# A nanobody against a lasso peptide biosynthesis B2 protein

We start with this nanobody: QVQLVESGGGLVQPRGSLRLSCAASGFTGSIIIESWYRQAPGKEREMVSTIFSLDDRTNYSDSVKGRFTISRDNAKNTVYLHMNSLKPEDTAVYYCNAATFSSSPWGQGTQVTVSS

Its target is the lasso peptide biosynthesis B2 protein from Sphingorhabdus sp.: MCVLRDRVRKGKRGIHFLLLGAELCVQLGKAAWTVRFVPFKDYGRQLKDIADSNPPPLQLARDIRRIVNLVSPILPERSNCLICGIAAKRMFARRGYGSELSFGVDPAATPMVAHAWLVAASIVVTGKSGRAKFSEVVRL

Every structure and binding change here is a computed prediction, not an observation. Numbering runs sequentially along each chain, without an antibody scheme.

The binder's CDR1 lies along target R36, F37 and F40, while CDR2 reaches target V137 and V138. In CDR3, F101 sits in a pocket formed by target L82, F103 and A114 to A116. The framework leans on the target loop from T110 to M112. Each design mutates the best binder so far, which we call the parent.

## The surface around target F40 and V137

Take G29→S + F52→I + S104→T. Binder G29 shares a backbone hydrogen bond with target F40, F52 covers target F40, V137 and V138, and S104 touches target P111 and bonds to the M112 backbone. This sequence is predicted to bind more loosely. Both bonds survive, but I52 reaches only target V138, so the lost aromatic surface may be the cost.

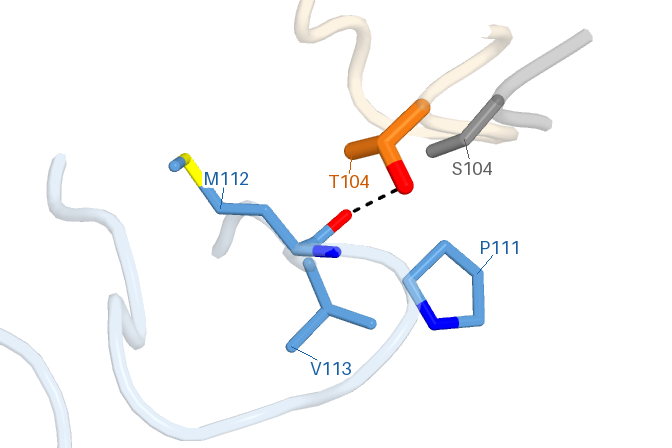
S104→T beside target P111 and M112, with the old side chain gray, the new one orange and target residues blue. Only one of the repeated predictions is pictured each time, with dashes for its possible hydrogen bonds; only those that persist from model to model count as bonds in the text.

G29→A + R57→M changes the same glycine and an arginine that bonds to the backbone of target V137. This binder underperforms the parent in predicted affinity. A29 gains target P39, but M57 finds no lasting partner and binder Y37 loses its bond to target M112. A methyl contact probably cannot repay those hydrogen bonds.

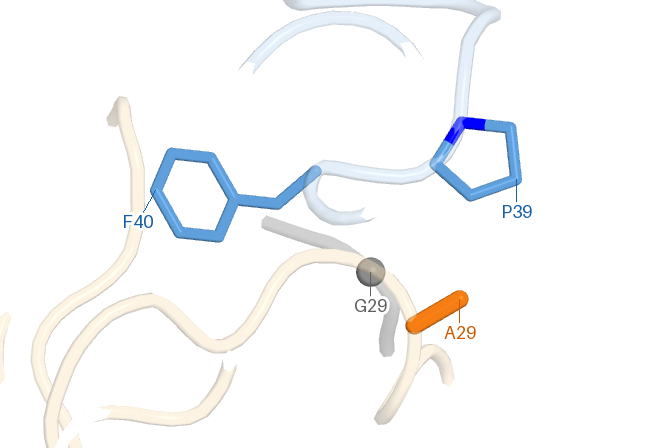
G29→A beside target P39 and F40.

S30→L + D55→P replaces two polar residues with no stable hold on the target. Here is the call: predicted binding is up, and this becomes the parent. L30 settles against target F40 and F103, and P55 against target V137, although binder G29 gives up its backbone bond. Either mutation could help by covering hydrophobic surface.

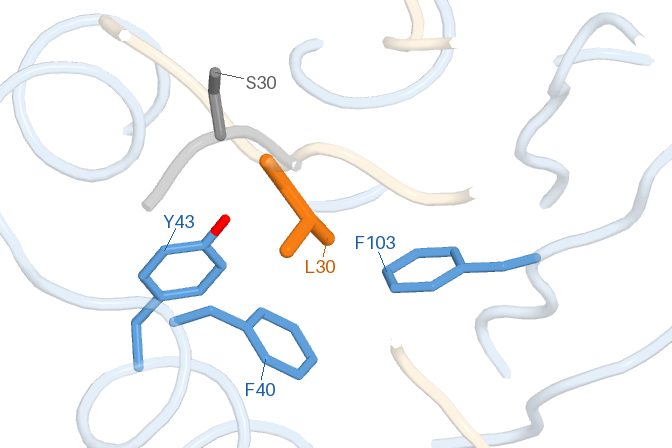
S30→L with target F40, Y43 and F103.

## The target's P111 loop and F103 pocket

T50→V + N97→W alters residues resting on target M112 and P111, respectively. Per the model, the pair lowers affinity sharply. V50 loses contact, W97 spans both target residues, and the binder shifts, pulling L30 off its patch. The bulky indole may be levering it out of place.

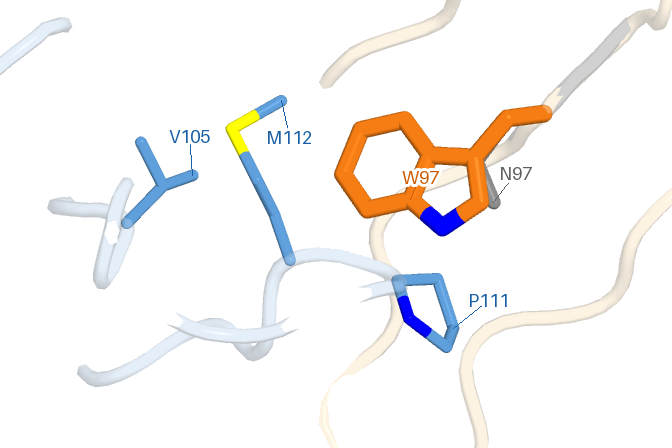
N97→W near target V105, P111 and M112, with the old binder laid onto the new pose.

In L30→F + N97→I + F101→W, the old residues touch target F40 and F103, target P111, and the pocket, respectively. What this does to predicted binding is reduce it greatly. I97 and W101 keep their partners, but the pose changes and F30 moves to target V35 and R36. Two enlarged side chains may be too much around target F103.

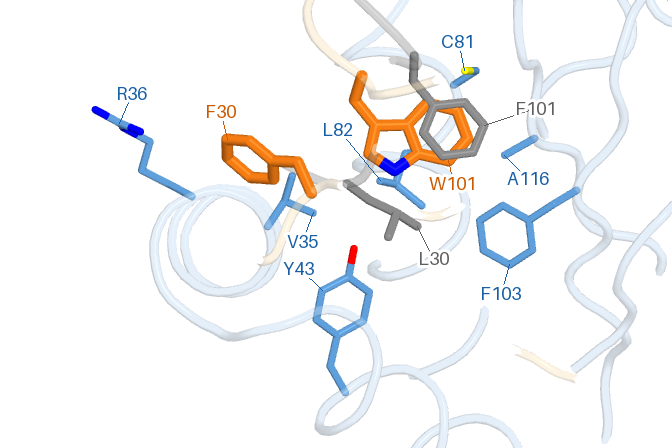
F101→W and L30→F with target V35, R36, L82 and F103.

I32→F enlarges a residue that touches only target A114. The sequence is predicted to bind about as tightly as before, so the parent stays. The ring reaches target F40, F103, V105, A114, V137 and V138, yet binder L30 loses target F103 and binder L54 loses target V138. The gains and losses may cancel.

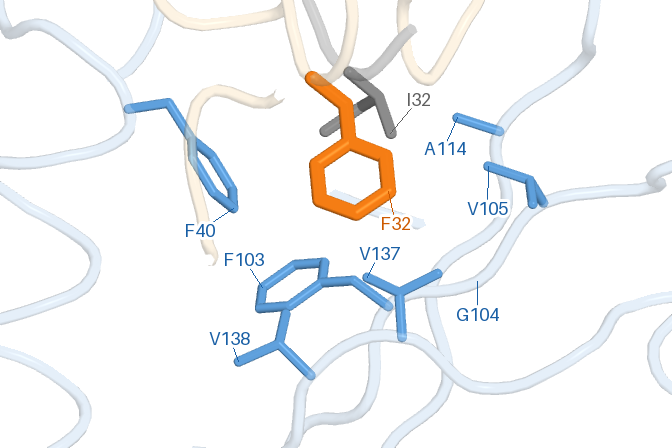
I32→F among target F40, F103, V105, A114 and V137.

L30→G + F101→G removes the side chains lying on target F40 and F103 and in the pocket. This binder falls far below the parent in modelled affinity. It repositions, with G30 grazing target V35 and the G101 backbone bonding to target S79. Lost hydrophobic burial is the likely reason, perhaps with floppier loops.

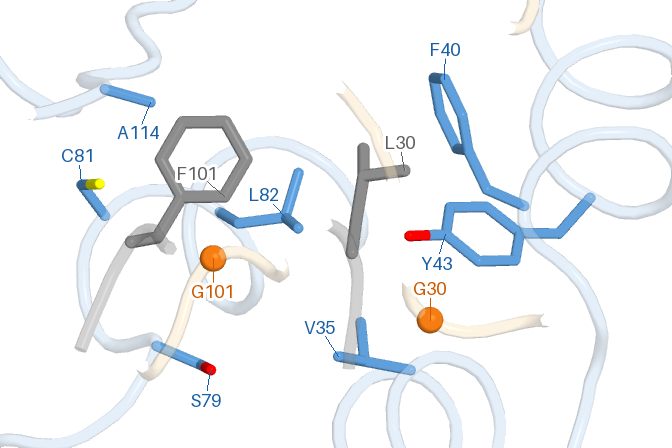
F101→G and L30→G with target V35, F40, S79 and L82.

Now G29→S + I32→L + F101→Y. In the parent, G29 skims target V35, I32 meets target A114, and F101 fills the pocket. The call is that predicted binding is far down. In a shifted pose, S29 bonds to the backbone of target V35 and R36, L32 meets target F40, and Y101 lies against target V35, N80 and L82. The pocket may not accommodate tyrosine's hydroxyl, though that change is not isolated.

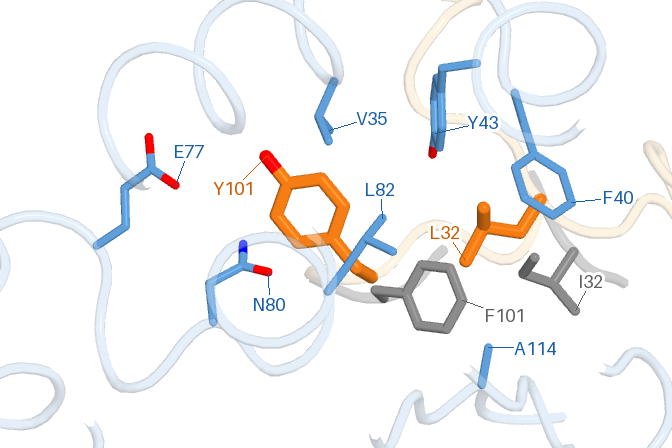
F101→Y and I32→L with target V35, F40, N80 and L82.

F101→W changes the pocket residue alone. Per the model, it probably lowers affinity. Tryptophan keeps the pocket contacts and adds target S79, but binder L30 loses target F40 and F103, and binder I32 loses target A114. The larger ring seems to fit at its neighbours' expense.

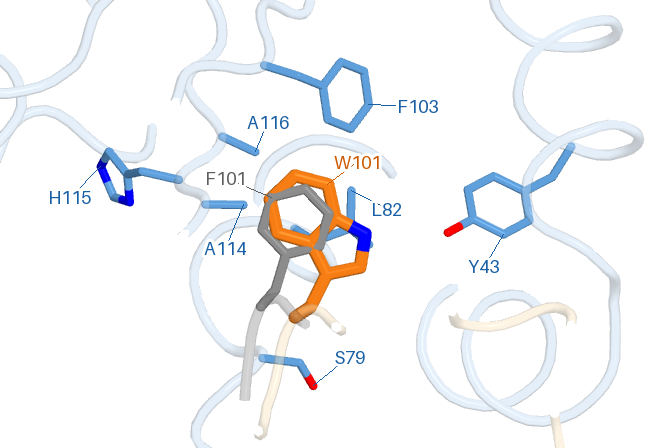
F101→W among target S79, L82, F103 and A114.

N97→V + T100→V replaces one residue lying on target P111 and another just brushing target A114. The effect on computed binding is to reduce it. V97 keeps its partner and V100 forms a backbone bond with target A114, but the binder moves, and L30 leaves target F40 and F103. That lost packing may outweigh the new bonding.

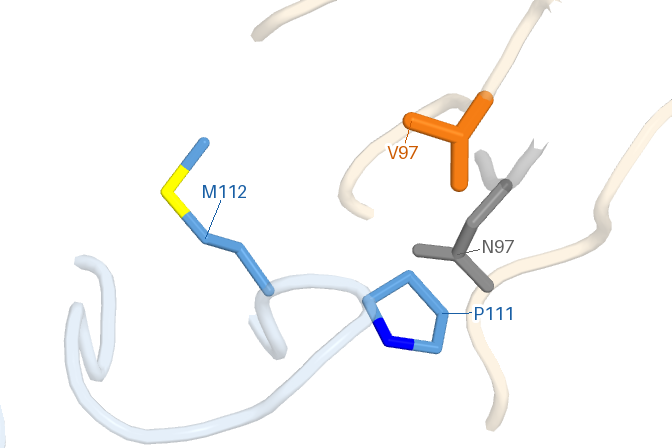
N97→V beside target P111 and M112.

I32→R + L54→D + F101→H puts polar groups where the parent touches target A114, target F40 and V138, and the pocket, respectively. This sequence is expected to bind more loosely. The pose shifts, neither charged residue holds a contact, and H101 reaches only target S79 and L82. These largely nonpolar surfaces probably offer charges little in return for shedding water.

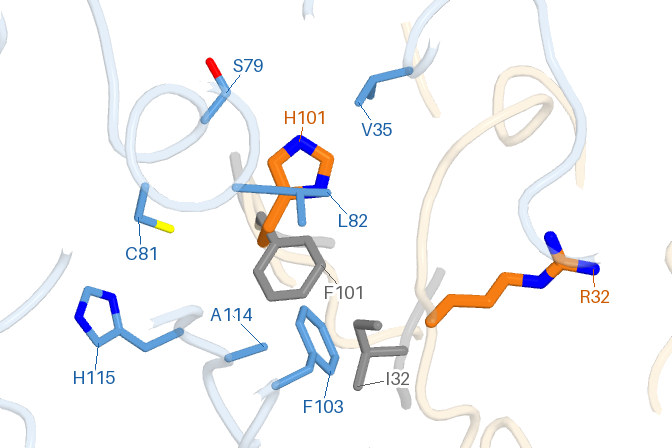
F101→H and I32→R with target S79, L82, F103 and A114.

## The rim near target R78 and V35

S103→T adds a methyl group to a binder residue with no persistent target contact. This binder matches the parent in predicted affinity and is not kept. T103 finds no partner either, which likely explains the tie, although binder L30 slips off target F103.

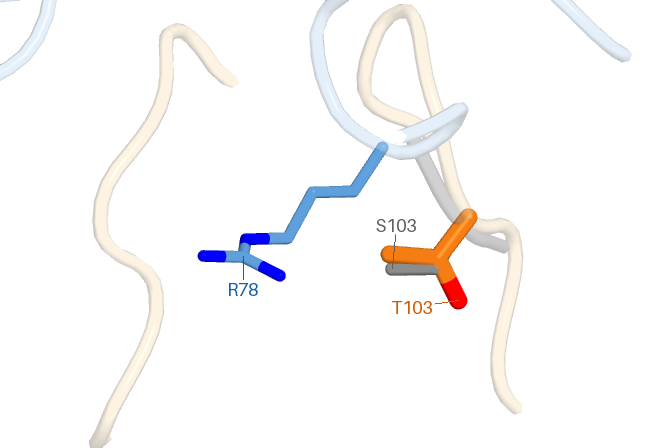
S103→T near target R78.

T28→V + P55→G + F101→S changes an unengaged threonine, the proline on target V137, and the pocket ring. Here the call is that predicted binding is flat, and the parent stays. The binder resettles: G55 loses contact, S101 bonds to target N80, and the CDR1 backbone bonds to target V35 and R36. This different grip may compensate for losing the ring.

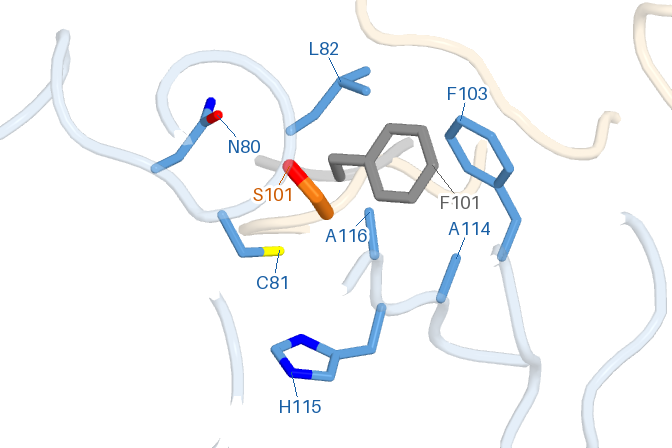
F101→S with target N80, L82, F103 and A114.

## The target strands at V105 and A114

Consider G29→K + I33→F + A99→N. Binder G29 grazes target V35, I33 rests on target V105 and M112, and A99 lightly meets target M112 to A114. Per the model, the set probably boosts affinity, and it becomes the parent. K29 lies along target F37, V38 and P39, F33 adds target A114, and N99 bonds to the backbone of target M112. Meanwhile, binder L30 leaves target F40 and F103. Fuller coverage of the strands may help, but we cannot divide the credit.

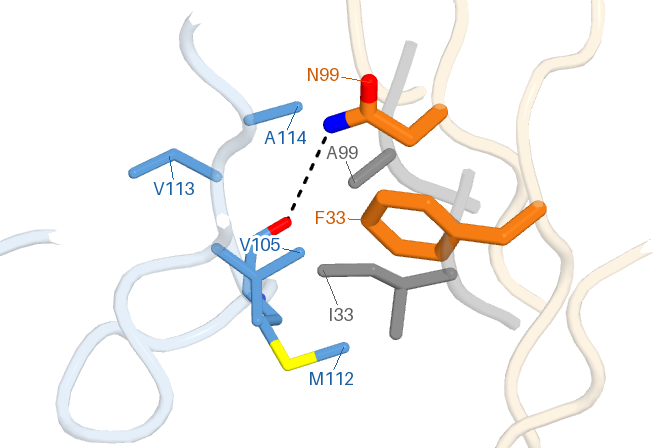
I33→F and A99→N with target V105, M112 and A114.

I32→F returns on this parent, where the isoleucine touches target F40. What it does to predicted binding is improve it, and we keep it. F32 contacts target F40, F103, A114 and V137. Binder K29 gains a backbone bond with target F40, while N99 loses its bond to target M112. Earlier, this ring displaced binder L30 from target F103. With the leucine already gone, it plausibly fills vacant space.

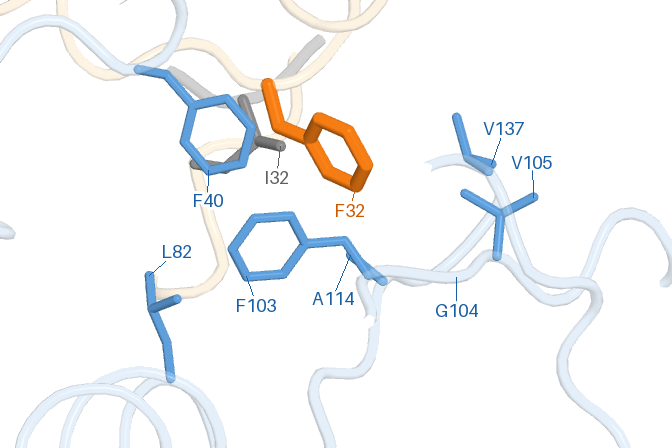
I32→F among target F40, F103, A114 and V137.

## What the target wants

The best design overall carries G29→K + S30→L + I32→F + I33→F + D55→P + A99→N. It is predicted to bind far better than the start, with a confidently modelled interface.

Its sequence is: QVQLVESGGGLVQPRGSLRLSCAASGFTKLIFFESWYRQAPGKEREMVSTIFSLPDRTNYSDSVKGRFTISRDNAKNTVYLHMNSLKPEDTAVYYCNANTFSSSPWGQGTQVTVSS

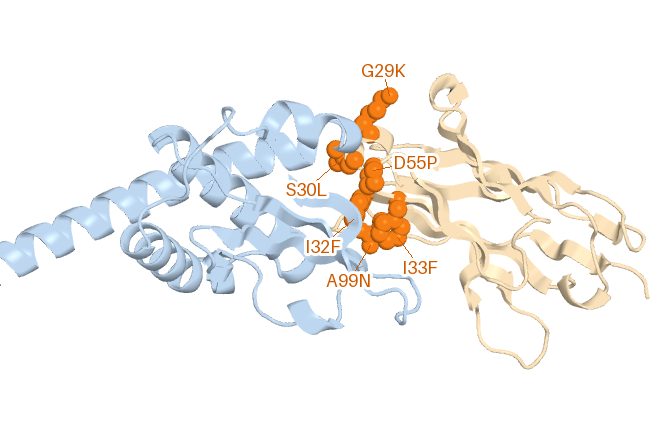
The whole final complex, with the target pale blue, the binder pale orange and side chains that differ from the start as orange spheres.

The predictions favor a hydrophobic centre built on three binder phenylalanines: F101 in the pocket by target L82 and F103, F32 against target F40, F103 and A114, and F33 over target V105 and M112. Context matters, since F32 helps in only one of two parents. At binder position 101, phenylalanine beats tryptophan, and the only replacement to break even comes with other mutations and a different pose.

Around that centre, they favor nonpolar binder residues F52, L54 and P55 over target V137 and V138, a lysine at 29 along target P39, and hydrogen bonds from binder Y37 and R57 to the target backbone.

They disfavor charges at binder positions 32 and 54, glycines at 30 and 101, and hydrophobic replacements for N97, though each of those warnings comes from combined mutations. Above all, the predictions favor side chains that cover open hydrophobic surface without costing their neighbours as much as they gain.